# Minibinder edits against the gamma-butyrobetaine hydroxylase-like N-terminal domain-containing protein

The target was a bacterial gamma-butyrobetaine hydroxylase-like N-terminal domain-containing protein, or possibly one domain of it.

Target sequence: MTENNFALFPNSLKKQGDDSLFIDWNDGHQGILGWKHLRGNCPCATCRDERDKPANPFHILKPSELVQPAPTSLVPVGHYAYRIVWNDGHDSGIYTLESLRALCQCQECIAKKTTT

Starting binder: KKKIKIEDLSPKGQAIFLRILNIYINAMIFNNPDGKITEEQYEEAEEEASDEFEELGLDFKDD

Predicted structure:
Amino acid sequence: MTENNFALFPNSLKKQGDDSLFIDWNDGHQGILGWKHLRGNCPCATCRDERDKPANPFHILKPSELVQPAPTSLVPVGHYAYRIVWNDGHDSGIYTLESLRALCQCQECIAKKTTT
Amino acid sequence: KKKIKIEDLSPKGQAIFLRILNIYINAMIFNNPDGKITEEQYEEAEEEASDEFEELGLDFKDD
Repeated sequence: MTENNFALFPNSLKKQGDDSLFIDWNDGHQGILGWKHLRGNCPCATCRDERDKPANPFHILKPSELVQPAPTSLVPVGHYAYRIVWNDGHDSGIYTLESLRALCQCQECIAKKTTT
Repeated sequence: KKKIKIEDLSPKGQAIFLRILNIYINAMIFNNPDGKITEEQYEEAEEEASDEFEELGLDFKDD
């Protein structure tokens, strides 16, 4: 965590189409984050534990895994995060502003994450 | 609870308070179907931001 990120905040957040979050950051960056990407990267303990499990080729999809993730609401957490309430009822993930910036999937951010 | 008067804060305190307020406002706008907030909702956001700012327990008034 760097001190430069302390001043980072979204000027606005809004739904982009039916599958993405748009964030207009105060530094001029215009971020796009897919709801599926955000749900799959949920930071709560349960979701982290699920990601740490070994791959299981016989995994049976749960009903919630068949539905496109979508937010029901955003809930502020302190001065540093939002909690996302999902359409599958999951609401334990707290996404810091820094994590939302790190999860950005806009063309510029995707290009930066490719290594030289 | 009384709202914080932003003009009483140091520049650092102002930045922190405005960050908190922004977080609440953006959530309210996002949650509203028309993407707007009422004057009453803005005042509620100021009250929530004031409560959160005071919970930080830091003195941001310049000497």

All structures and effects on binding were computational predictions, and none was measured.

## N22R and E52V

For the N22R and E52V design, the predicted strength of binding grew over that of the starting binder. In the binder's first helix, Asn22 had touched target Phe9 and hydrogen-bonded to the Pro10 backbone. The longer Arg22 gave up that bond but lay against both Phe9 and Asn11. In the second helix, Glu52 had met only target Gly78, whereas Val52 also reached His79. A compact nonpolar side chain may have suited that loop better than a carboxylate, though neither edit was tested alone. This design became the reference, the base for further edits.

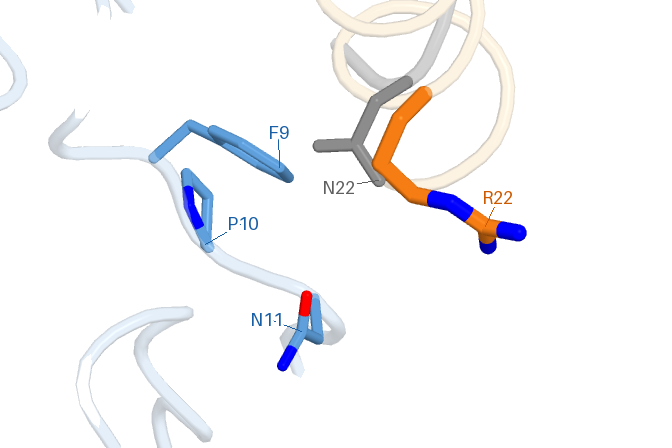
N22R beside target Phe9, Pro10 and Asn11, with the old side chain in gray, the new one in orange and target residues in blue. The close-ups each come from a single predicted structure, whose polar contacts are dashed; some don't hold up in repeat predictions, and the text doesn't count them.

## T38S

According to the prediction, the T38S design bound the target much as the reference did. The edit removed a methyl group from a binder loop while keeping the hydroxyl. Neither residue made lasting contact with the target, and Thr38 was retained.

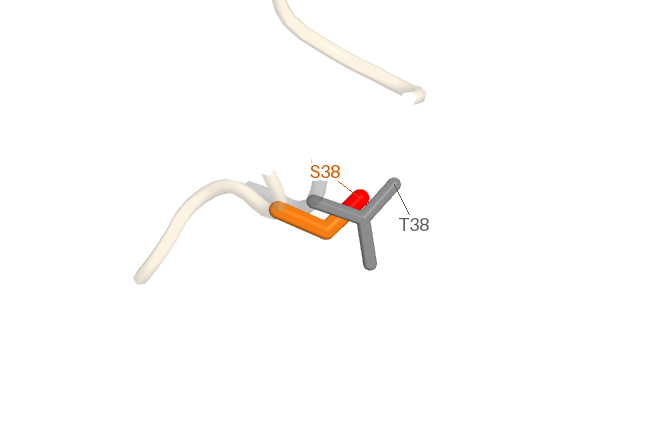
T38S, with no target residue near enough to draw.

## R22A and F30Y

Where R22A and F30Y were made, the binder's computed affinity slipped. Binder Phe30 had nestled among target Leu13, Lys14, Lys15, Trp35, Pro71 and Leu74. Tyr30 lost Lys14, Trp35 and Pro71, suggesting that its hydroxyl fitted poorly in this largely nonpolar pocket. Binder Ala22 kept target Phe9 but fell short of Asn11, while binder Ile23 picked up target Tyr80. Either edit could have caused the decline, and neither was kept.

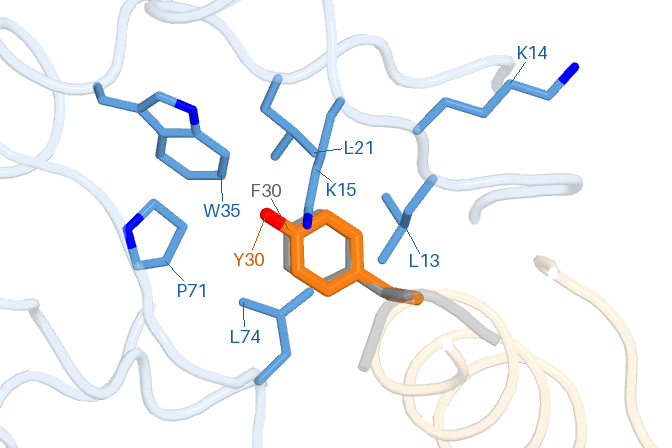
F30Y among target Leu13, Lys14, Lys15, Trp35, Pro71 and Leu74.

## G13R, D59E and D63N

For the G13R, D59E and D63N design, the modelled strength of binding persisted at about the same level. Binder position 13 lay in the first helix, and positions 59 and 63 in the C-terminal tail. The edits made the binder's net charge more positive, but none of these positions engaged the target before or after. The reference stood.

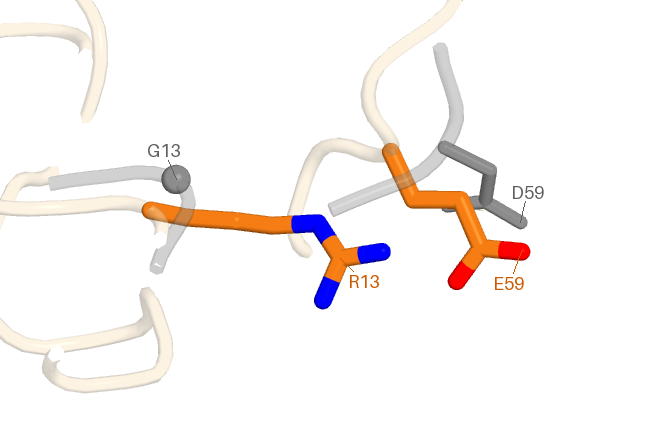
G13R and D59E, with no target residue in drawing range.

## F30H and N31R

The F30H and N31R design was predicted to bind far worse than the reference. Binder Phe30 had filled the pocket by target Trp35, while binder Asn31 had rested on target Ser73 and hydrogen-bonded to the Leu74 backbone. The edited binder could not be placed reliably, so its contacts were unknown. A smaller, more polar histidine may have filled the pocket poorly, and a long arginine may have been unable to replace the short amide. Both edits were dropped.

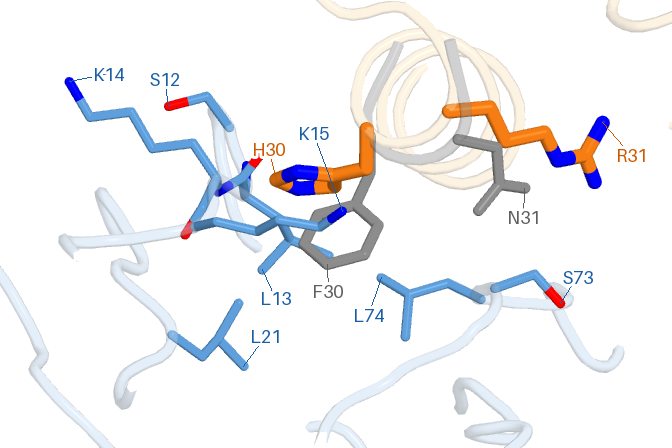
F30H and N31R, laid onto the earlier design's pose, near target Leu13, Lys15, Ser73 and Leu74.

## K3R, D8E and G13R

With K3R, D8E and G13R, the binder's predicted affinity climbed. None of these binder residues, old or new, held a contact with the target, so the contacts did not explain the gain. The loop edits at positions 3 and 8 conserved charge, and G13R had already appeared in a design that made little difference. All three were carried into the new reference.

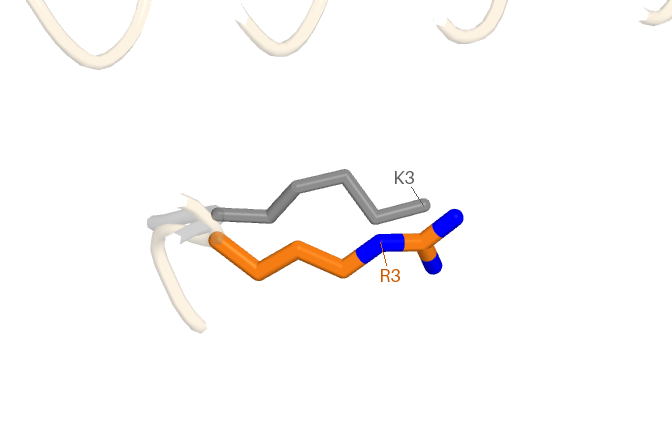
K3R, with no target residue close enough to show.

## A27V and L56S

For the A27V and L56S design, the computed strength of binding shrank sharply. Binder Ala27 had set its methyl group against target Leu74, Pro76 and Tyr82. Val27 kept those neighbors and added target Val75, but its branched side chain may have crowded a close fit. In the binder's second helix, Leu56 had leaned on target His79, a contact the short, polar Ser56 lost. The two effects could not be separated, and neither edit was kept.

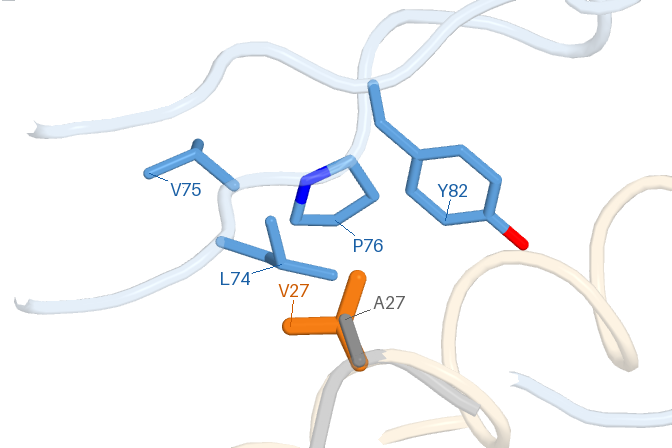
A27V against target Leu74, Val75, Pro76 and Tyr82.

## E43D

In the prediction, the E43D design bound about as well as the reference. The edit shortened an acidic side chain in the binder's second helix that stayed clear of the target in both forms. Binder Leu56 gained a contact with target Phe6, to no evident benefit. Glu43 remained.

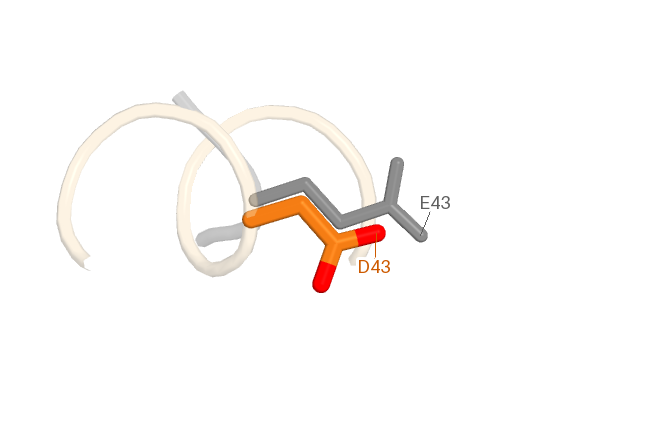
E43D, with no target residue near enough to appear.

## R22N and N26Q

Where R22N and N26Q were made, predicted affinity was roughly preserved. Binder Asn22 replaced the arginine's contacts on target Phe9 and Asn11 with hydrogen bonds to the backbone of Pro10 and Asn11. Binder Asn26 had bonded to the target's Pro10 backbone and touched Leu13. The longer Gln26 bonded to the Asn11 backbone instead and lay along Asn11, Ser12 and Leu13. This stretch of the target seemed to accept more than one arrangement of polar partners. The reference kept Arg22 and Asn26.

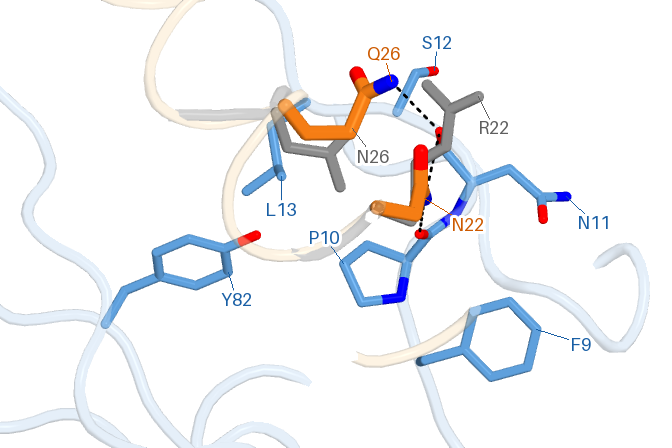
N26Q and R22N alongside target Phe9 through Leu13 and Tyr82.

## K1S

For the K1S design, the expected strength of binding grew. The edit replaced a long, positively charged side chain at the binder's N-terminus with a small neutral one. Neither consistently touched the target, so the contacts offered no reason for the result. The Ser1 design became the reference.

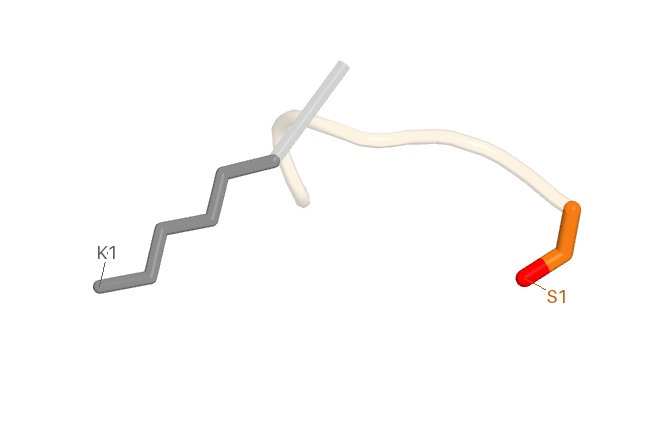
K1S, with the old binder laid onto the new pose and no target residue in range.

## R22V, Y24N and V52T

According to the prediction, the R22V, Y24N and V52T design bound far worse than the reference. Binder Tyr24 had rested on target Pro76 and hydrogen-bonded to the Gly78 backbone, and the shorter Asn24 kept only the Pro76 contact. Binder Val22 lost target Asn11, and binder Thr52 lost target His79. Elsewhere, binder Phe30 came away from target Leu13, although binder Ile23 gained target Phe9 and Pro76. The losses probably added up, but no single edit could be blamed. All three were discarded.

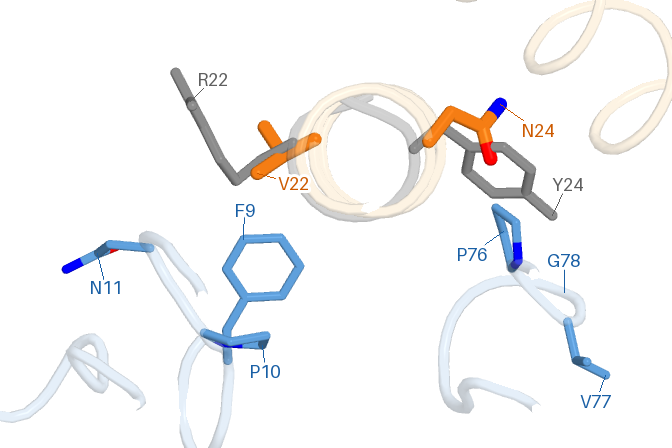
R22V and Y24N with target Phe9 through Asn11 and Pro76 through Gly78.

## R19I and V52P

With R19I and V52P, the binder's modelled affinity climbed. Binder Arg19 had lain against target Phe6 and Phe9 and hydrogen-bonded to the Phe6 backbone. Ile19 kept both neighbors without the bond, and a nonpolar side chain plausibly suited these aromatic residues better. Binder Pro52 met target Gly78 and His79 as valine had, despite proline's tendency to disturb helices. Binder Arg22 lost target Phe9, and binder Ile23 lost target His79. The share of each edit was unresolved, and both entered the reference.

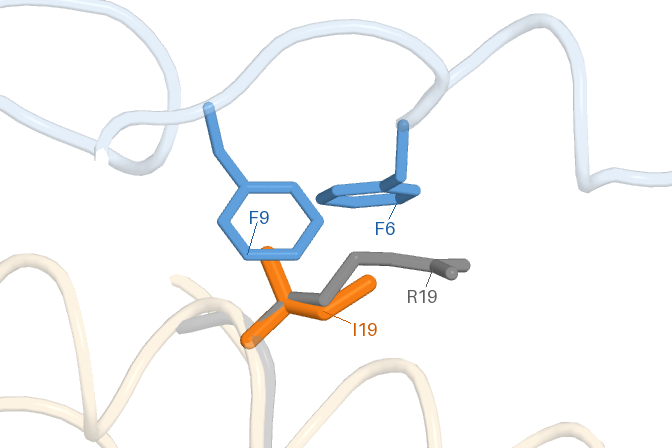
R19I next to target Phe6 and Phe9.

## A27L

For the A27L design, the predicted strength of binding shrank greatly. Like valine before it, binder Leu27 touched target Val75 in addition to Leu74, Pro76 and Tyr82. Next to it, binder Asn26 lost a hydrogen bond to target Tyr82. This edit stood alone, so the cost traced to position 27, where extra bulk probably disturbed the seating of the helix. Ala27 was retained.

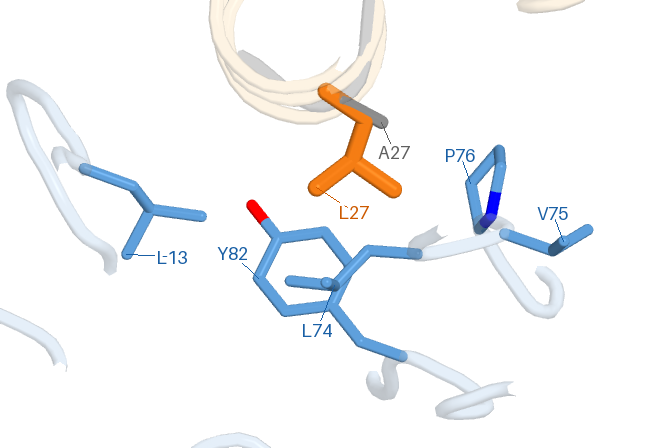
A27L among target Leu13, Leu74, Val75, Pro76 and Tyr82.

## A27M

The A27M design was computed to bind far worse than the reference. Binder Met27 held only target Pro76, losing Leu74 and Tyr82. Binder Ile20 also lost target Phe6, while binder Ile23 regained target His79, which suggested a shifted helix. Even a flexible, unbranched side chain appeared too large here, and the edit was dropped.

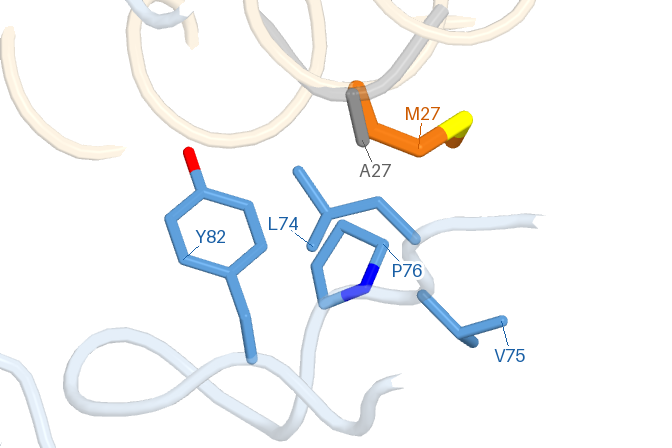
A27M with target Leu74, Val75, Pro76 and Tyr82.

## K12E

Where K12E was made, the binder's expected affinity was essentially preserved. The edit reversed a charge early in the binder's first helix, where neither lysine nor glutamate formed a stable contact with the target. Charge at this position seemed to matter little, and Lys12 stayed.

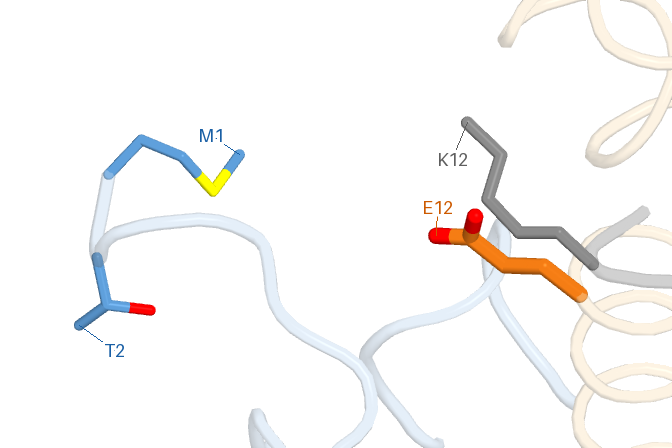
K12E near target Met1 and Thr2.

## I19R, L56F and D63E

For the I19R, L56F and D63E design, the modelled strength of binding shrank. Binder Arg19 touched target Ala7 and Phe9, where isoleucine had touched Phe6 and Phe9. Binder Leu56 had bridged target Phe6 and His79, but the bulkier Phe56 kept only His79. Binder position 63 remained off the interface. Contacts returned between binder Arg22 and target Phe9, and between binder Ile23 and target His79. The looser enclosure of Phe6 was a plausible cause of the decline, though no edit was isolated. The reference was unchanged.

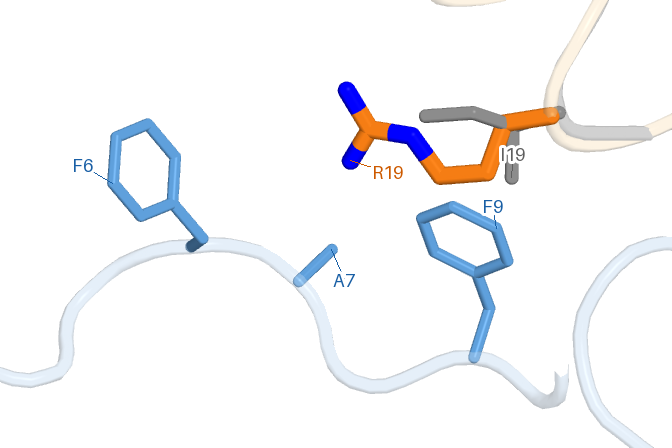
I19R beside target Phe6, Ala7 and Phe9.

## K1S, K3R, D8E, G13R, R19I, N22R and E52P together

The best design overall was the reference established by R19I and V52P, with position 52 having passed from glutamate through valine to proline. It was predicted to bind far better than the starting binder, and its interface was modelled with confidence.

Final binder: SKRIKIEELSPKRQAIFLIILRIYINAMIFNNPDGKITEEQYEEAEEEASDPFEELGLDFKDD

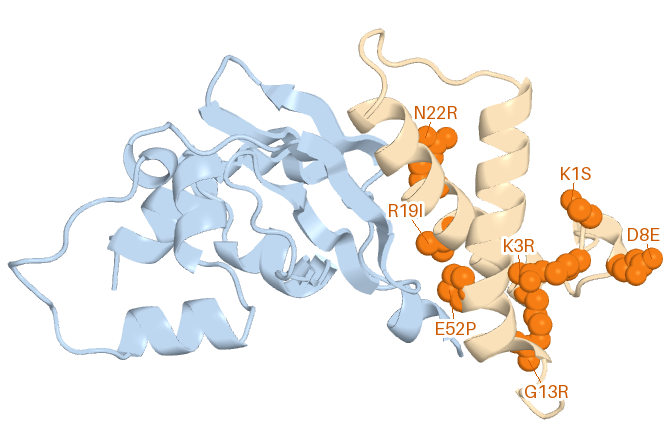
The whole final complex, with the target in pale blue, the binder in pale orange and side chains that differ from the start as orange spheres.

## What the target wanted from a binder

The predictions favored a first helix seated closely against the target, with alanine at binder position 27 facing target Leu74, Pro76 and Tyr82. Bulk here was the clearest thing to avoid: leucine and methionine each carried a large predicted cost alone, as did valine paired with L56S. Phenylalanine was favored at binder position 30, in the pocket around target Leu13, Trp35 and Leu74. Designs with more polar rings there fared worse, though each carried a second edit.

The favored design also surrounded target Phe6, Phe9 and His79 with aliphatic side chains, from binder Ile16, Ile19, Ile20 and Leu56. Designs with serine or phenylalanine at position 56 lost ground. At binder position 52, compact nonpolar valine and proline covered target Gly78 and His79, and each was part of a predicted gain.

Hydrogen bonds to the target's backbone completed the interface, from binder Tyr24 to Gly78, Asn26 to Pro10 and Asn31 to Leu74, while target Tyr82 bonded to binder Asn26 and the Ile23 backbone. The predictions favored keeping Tyr24 and Asn31, on the evidence of combined edits. At binder position 22, they favored a polar side chain able to reach target Asn11, either arginine or asparagine paired with Gln26. Edits away from the interface were neutral or helpful when made by themselves, but their gains had no explanation in the contacts and offered no rule for another binder.